The target is a PadR family transcriptional regulator from Actinomycetota.

Target sequence: MGGDFESYSAQLRKGVVQLLVLQVLSAEPLYGYALVKRLEELGEFVAGEGTVYPVLRRLEADGLLSAVWVNDVPGNPRKYYAVTDSGASFLSRTLEEWDRIVAAVHGLREAG

Starting minibinder sequence: RLRPADEWDDAEFLGYLYNAIEFAEQGGAPIVLPSARRLYEEATGEKREKLERLVAFLERAAQ

Predicted structure:
């Protein structure tokens, strides 16, 4: 039983991680590790590097983020990410969907 | 010059590994390899093990 919930919970968190990544980067462009640190400030909900970096690669591949390599310290290349116009539109639609889901869950809990 | 890896927190260290691998995949292995070797030589424990694998990967990618 515990394995079923943990798998389900991981799927929920993965979907939220994408929303959080876009939300944080919409406020300011960041390096990946700074993004991880910003997400850690949200508490125990935070997904680690093993989740965040694959999400960054996928969002860049989908055109929702742009990125550039910065290698001003030789041997320590860092990738600097920003939300594209397409990413901003995707985020807006995602937040609307999030609001609808939250409202539905809240409505059912009030009925019970 | 980079601080020894043992002084880095986990986010900084793992981010470095992800960046080094992705940069190397795009042709940057020769740029990263010298400092990765130095980090490996300075590191201990689990970080040293991960850096050993990174250096091996970078050496192959630089060929």
């Amino acid at each position: 039983m515990g394995g079923d919930f943990e798998s389900y919970s991981a799927q929920l968190r993965k979907g939220v991680v994408q929303l959080l990544v876009l939300q944080v980067l919409s406020a300011e462009p960041l390096y990946g590790y700074a993004l991880v640190k910003r997400l850690e400030e949200l508490g125990e909900f935070v997904a680690g590097e093993g989740t965040v970096y694959p999400v960054l690669r996928r969002l860049e591949a989908d055109g929702l983020l742009s990125a550039v390599w910065v290698n001003d310290v030789p041997g320590n290349p860092r990738k600097y990410y920003a939300v594209t116009d397409s990413g901003a539109s995707f985020l807006s639609r995602t937040l609307e969907e999030w609001d609808r889901i939250v409202a539905a869950v809240h409505g059912l809990r009030e009925a019970g | 010059r980079l601080r020894p890896a043992d002084e880095w927190d986990d986010a900084e260290f793992l981010g470095y590994l992800y960046n080094a691998i992705e940069f190397a995949e795009q042709g940057g292995a020769p740029i990263v390899l010298p400092s990765a070797r130095r980090l490996y030589e300075e590191a201990t424990g689990e970080k040293r093990e991960k850096l050993e694998r990174l250096v091996a990967f970078l050496e192959r990618a630089a060929q």

Every structure and binding outcome described here comes from computation, and none has been measured.

The first candidate carries E22->F and I31->Q. In the starting binder, E22 on helix 1 lies against target W69 and forms salt bridges with target R57 and K79, while I31 on helix 2 grazes target N71 and G75. Together, these mutations are predicted to worsen binding greatly. No reliable binding pose emerges, plausibly because phenylalanine cannot pair with the two basic residues. The starting design remains the current lead.

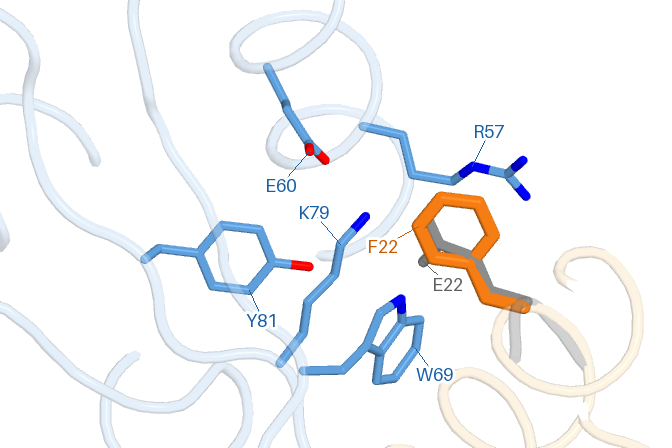
E22->F overlaid on the earlier pose near target R57, W69 and K79, with the old side chain gray, the new one orange and target residues blue. Each close-up shows one of several predicted models, with close polar atoms joined by dashes; the text goes by what most predictions agree on, which may be fewer bonds.

The next candidate combines A11->W, E22->Q and E25->W on helix 1. Binder A11 makes a backbone hydrogen bond to target E49, and both glutamates pair with target R57. As far as predicted binding goes, the combination is highly detrimental. The binder cannot be placed with confidence, which may reflect the loss of two negative charges, the bulk of two tryptophans, or both.

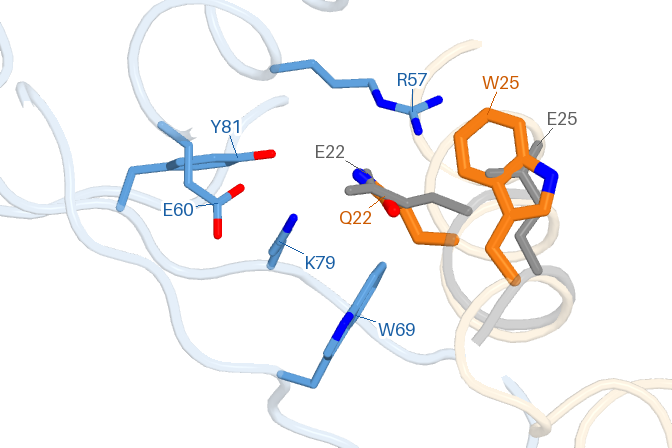
E22->Q and E25->W overlaid on the earlier pose near target R57, E60 and K79.

Y16->H, E22->Q and Q26->R alter a tyrosine that skims target G75 and N76, the salt-bridging glutamate, and a glutamine hydrogen-bonded to target W69. They leave the binder's modelled hold far looser than that of the current lead. The binder moves elsewhere, with Q22 against target S66 and T84 and R26 paired with target D85. These contacts probably signal a lost fit at the original site.

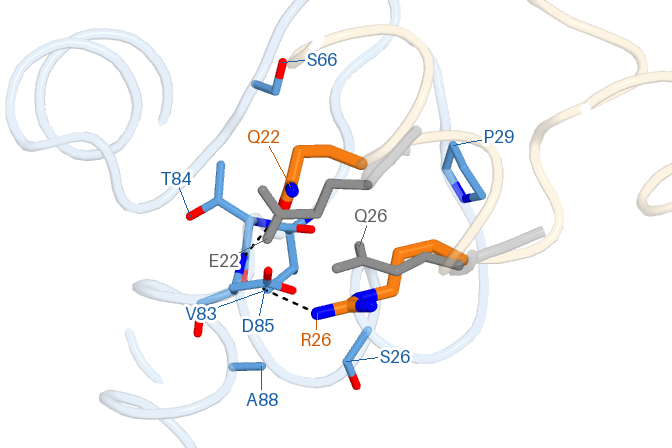
E22->Q and Q26->R near target S66, T84 and D85, with the old binder overlaid on the new pose.

Y16->S, Y18->K and F23->H replace three aromatic residues on helix 1. Binder Y16 is peripheral, but Y18 rests on target E49 and Y53, and F23 on target W69 and P77. Against the current lead, predicted binding is much weaker. No dependable pose is found, suggesting that the polar replacements cover the target's rings poorly.

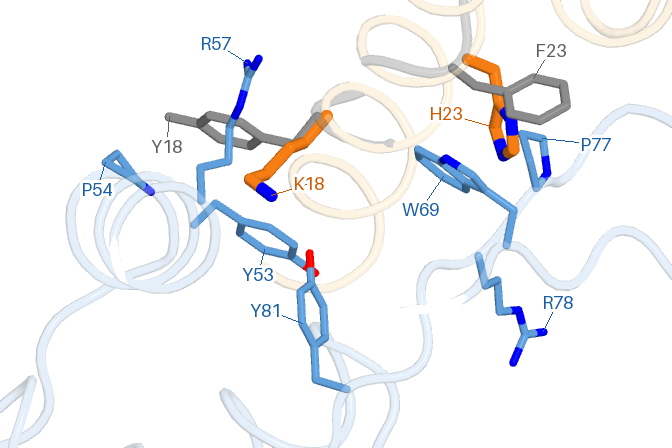
F23->H and Y18->K overlaid on the earlier pose near target Y53, W69 and P77.

Another candidate carries L2->P, N19->Q and S35->D. Binder L2, in the opening loop, touches target V73 and N76; N19 on helix 1 meets target W69; and S35 on helix 2 hydrogen-bonds to the backbone of target G75. This variant is predicted to bind far worse. Q19 gains a hydrogen bond to the backbone of target K79, but P2 loses steady contact and D35 only leans on target G75. The two losses may outweigh the gain.

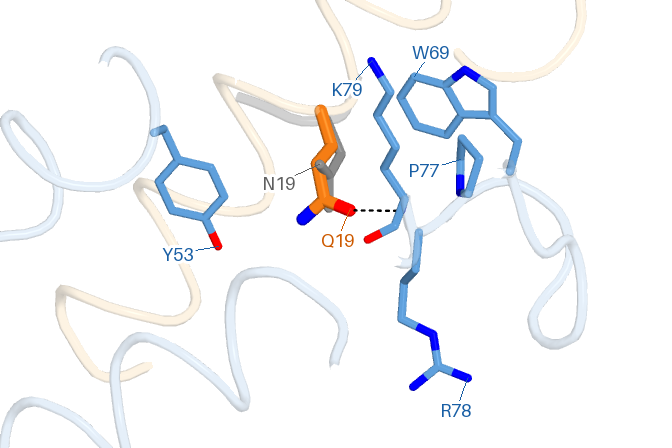
N19->Q beside target W69, R78 and K79.

A11->G and Y18->R change two helix 1 residues that contact target E49. Set against the current lead, this candidate is a much weaker binder in the prediction. R18 pairs with target E49 and still touches Y53, but G11 makes little contact, and binder D9, L14 and E22 each lose an interaction. Glycine may loosen the start of the helix, although its effect cannot be separated from that of the arginine.

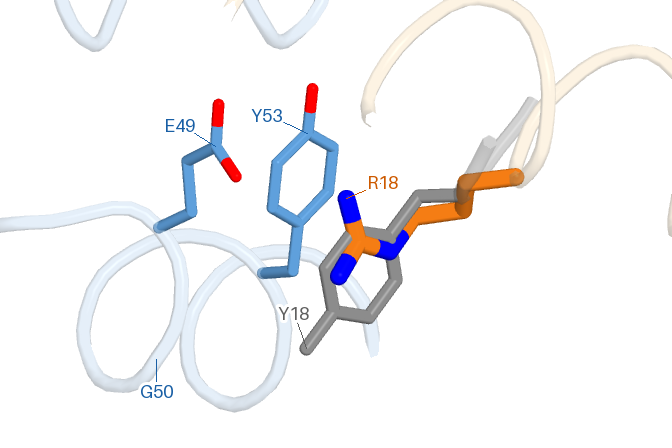
Y18->R beside target E49, G50 and Y53.

Consider G15->F, I31->D and A61->E, one on each helix. Binder G15 scarcely reaches target Y53, I31 is peripheral, and A61 has no lasting contact. The set is predicted to improve binding. F15 nestles among target G32, Y33, V36, E49, Y53 and L56, while D31 and E61 make little or no contact. Binder E22 gains a hydrogen bond to target Y53, and binder E25 loses its salt bridge. The ring probably fills a largely hydrophobic hollow that glycine leaves empty, though it is not tested alone. All three mutations enter the current lead.

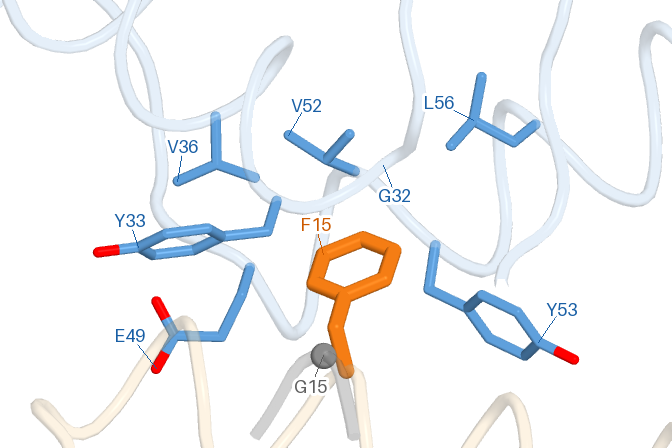
G15->F among target Y33, V36, Y53 and L56.

A11->S and E12->K alter the start of helix 1, where both original residues now lie against target Y33. For predicted binding, the pair is strongly detrimental. The candidate has no trustworthy pose. Serine favors helices less than alanine does, and lysine may be repelled by nearby target K37.

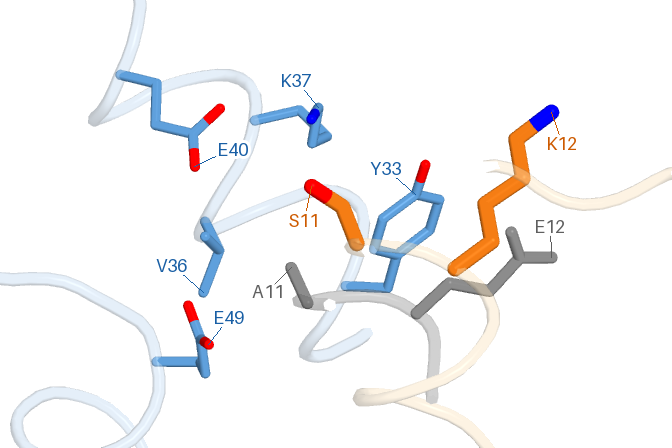
A11->S and E12->K overlaid on the earlier pose near target Y33, K37 and E49.

N19->D and Q26->E turn two amides that contact target W69 into acids. They leave the computed hold on the target tighter, and both join the current lead. Each keeps its contact with target W69, and D19 adds a hydrogen bond to the backbone of target K79. Binder E22 shifts its packing from target K79 to Y53. Extra negative charge plausibly suits a surface bearing target R57, R78 and K79.

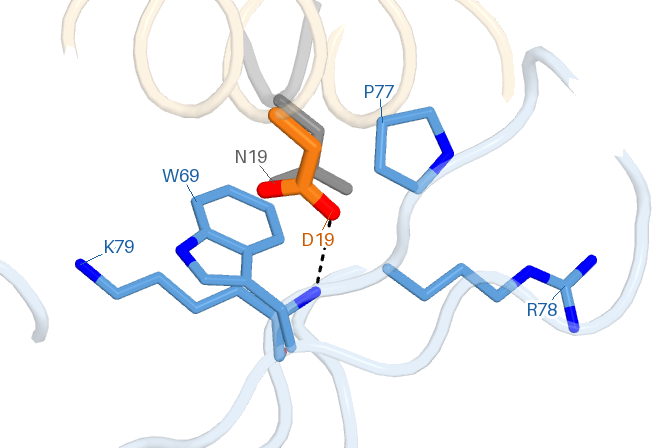
N19->D beside target W69, R78 and K79.

F15->P, Y18->F and F23->K change the ring in the hollow, the tyrosine on target Y53, and the ring on target W69 and P77. Relative to the current lead, expected binding is far weaker. The pose shifts: P15 reaches only target Y31 and Y33, F18 spreads over target Y33, E49 and Y53, and K23 retains only target W69. Proline probably distorts helix 1 as well as vacating the hollow.

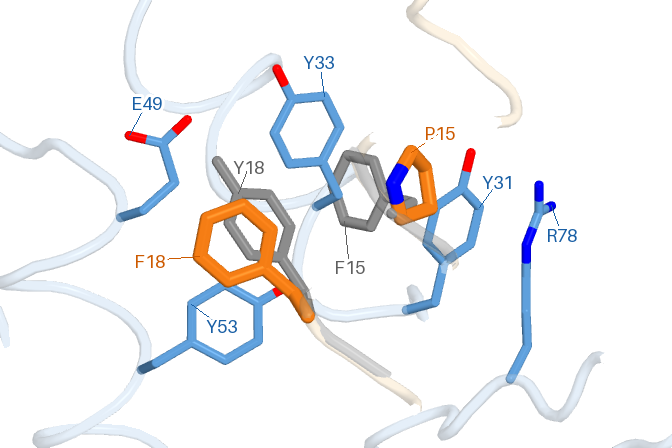
F15->P and Y18->F near target Y31, Y33 and Y53, with the old binder overlaid on the new pose.

E12->D, F15->L and E26->I affect the binder's contact with target Y33, its ring in the hollow, and its hydrogen bond to target W69. The prediction is that this variant binds much worse. D12 gains a salt bridge to target R78, but L15 falls short of target V36, Y53 and L56, and I26 touches target W69 without a hydrogen bond. An underfilled hollow and the missing polar contact are both plausible causes.

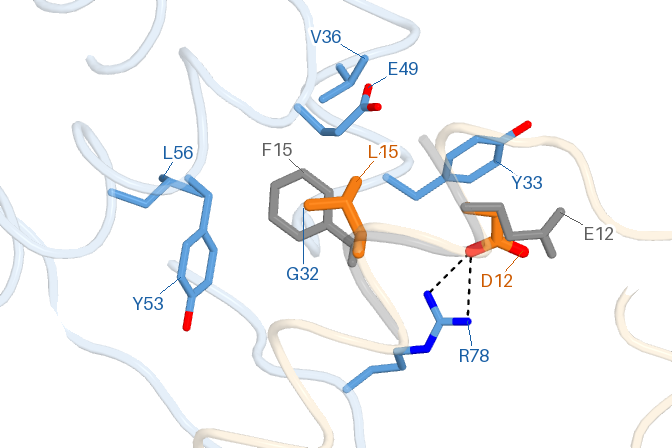
F15->L and E12->D near target Y33, E49 and R78.

E22->D and E26->S shorten two side chains beside target W69, while V32->K replaces a helix 2 valine resting on target P77. Compared with the current lead, this candidate is a far weaker predicted binder. D22 keeps the salt bridge to target K79 but no longer reaches Y53, S26 hardly meets target W69, and K32 trades packing for a hydrogen bond to target N76. Reach seems to matter here as well as charge.

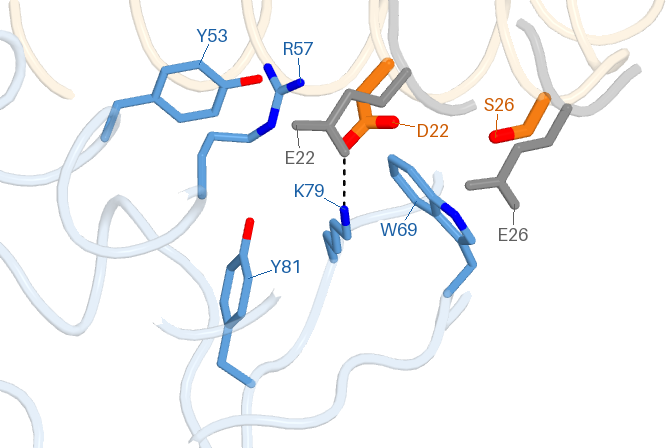
E22->D and E26->S near target Y53, W69 and K79.

Now consider L14->F, Y18->Q and P30->E. On helix 1, L14 touches target E49 and Y18 touches target Y53, while P30 on helix 2 has no stable contact. These mutations are expected to improve binding, and all three pass into the current lead. F14 spans target E49 and Y53, Q18 stays against target Y53, and E30 remains off the interface. The larger side chain at position 14 may cover the target tyrosine more fully, but no single mutation can be credited.

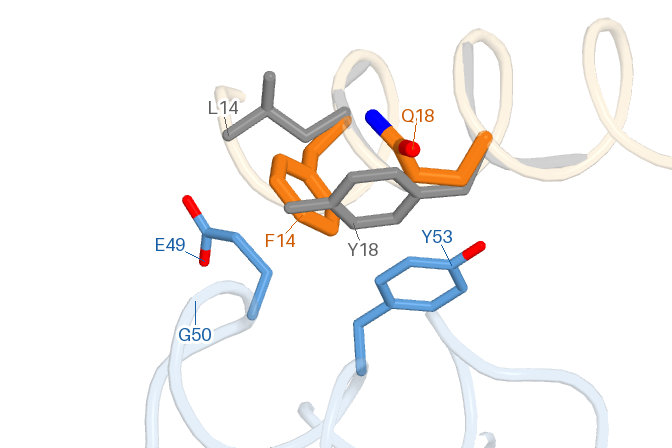
L14->F and Y18->Q beside target E49, G50 and Y53.

D10->V and E12->L replace two acids early in helix 1, where D10 brushes target E49 and E12 lies on target Y33. In terms of modelled binding, the change is severely detrimental. Neither new residue holds a contact, and binder L2 loses touch with target V73. The acids may help by stabilizing the helix's amino end or by complementing nearby positive charge on the target.

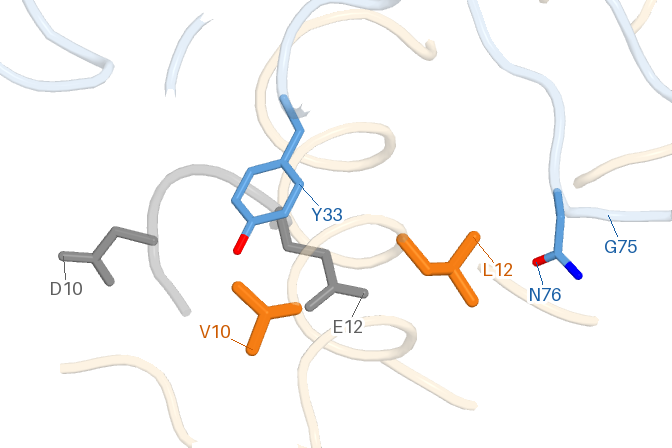
E12->L and D10->V with target Y33, G75 and N76, the old binder overlaid on the new pose.

D9->I, E12->Q and E22->K remove three acids. Binder D9, just before helix 1, hydrogen-bonds to target Y33 and pairs with target K37; E12 also touches target Y33; and E22 engages target Y53, W69 and K79. The mutations leave the predicted hold much looser than the current lead's. No convincing pose remains, probably because two salt bridges are removed and a lysine would face target K79.

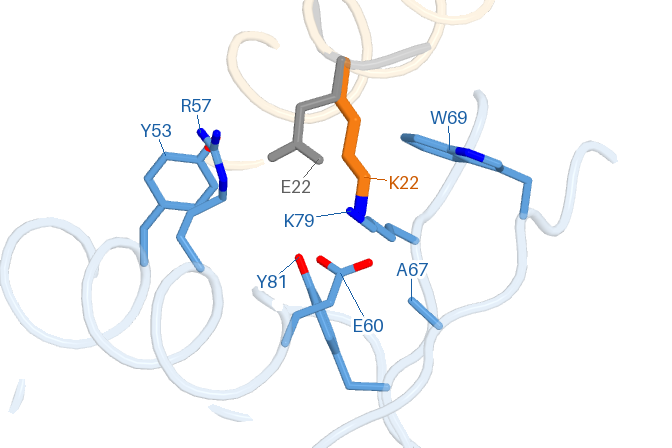
E22->K overlaid on the earlier pose near target Y53, R57 and K79.

A11->F, E12->I and A20->V add hydrophobic bulk to helix 1, where A11 touches target Y33 and E49, E12 touches target Y33, and A20 just reaches target P77. Set beside the current lead, this candidate is computed to be a much weaker binder. F11 extends to target V36 and E40, I12 stays on target Y33, and V20 settles on target P77, but binder D9 loses its interactions with target Y33 and K37. The added packing apparently fails to replace that polar anchor.

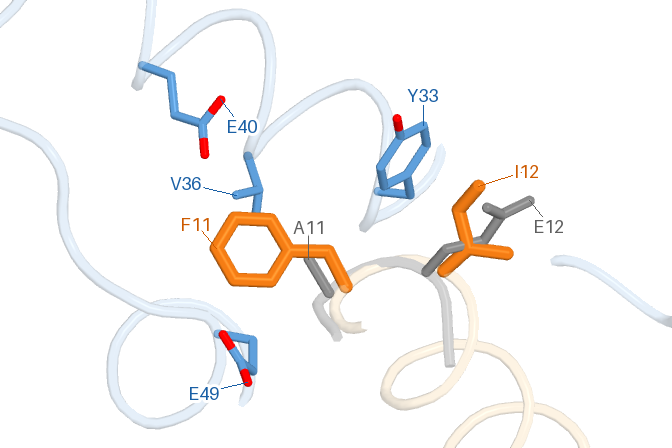
A11->F and E12->I near target Y33, V36, E40 and E49.

The best design overall carries L14->F, G15->F, Y18->Q, N19->D, Q26->E, P30->E, I31->D and A61->E. It is predicted to bind far better than the starting design, with a confidently modelled interface.

Final sequence: RLRPADEWDDAEFFFYLQDAIEFAEEGGAEDVLPSARRLYEEATGEKREKLERLVAFLEREAQ

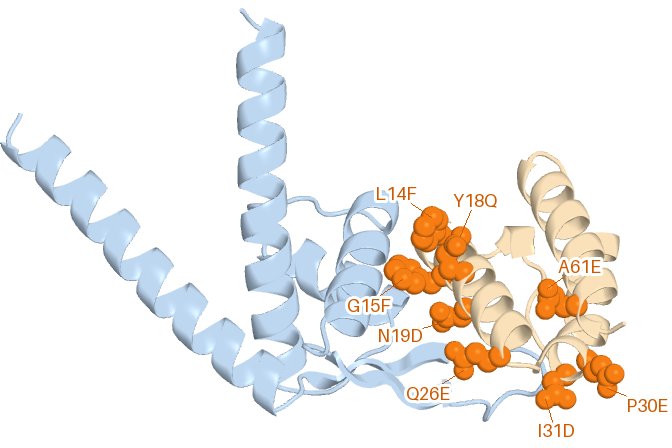
The whole final complex, with the target pale blue, the binder pale orange and side chains that differ from the start as orange spheres.

The predictions favor a binder whose first helix combines aromatic packing with well-placed acids. Phenylalanine at position 15 fills the hollow lined by target Y33, V36, Y53 and L56. Binder F14 covers target E49 and Y53, and binder F23 covers target W69 and P77, whereas position 18 can do without a ring. Among the binder's acids, D9 engages target Y33 and K37, D19 the backbone of target K79, E22 target Y53 and K79, and E26 target W69. A small A11 and an acidic E12 sit against target Y33, while binder L2, V32 and S35 hold the target loop from V73 to P77.

Because mutations arrive in groups, the warnings for individual positions are inferences. The predictions disfavor shortening, neutralizing or reversing the charge of binder E22, placing leucine or proline at position 15, and introducing basic residues along the contact face. Every candidate that alters binder A11, E12 or F23 also fares much worse. Extra packing or a new salt bridge is best avoided if it comes at the cost of the D9 anchor or the filled hollow.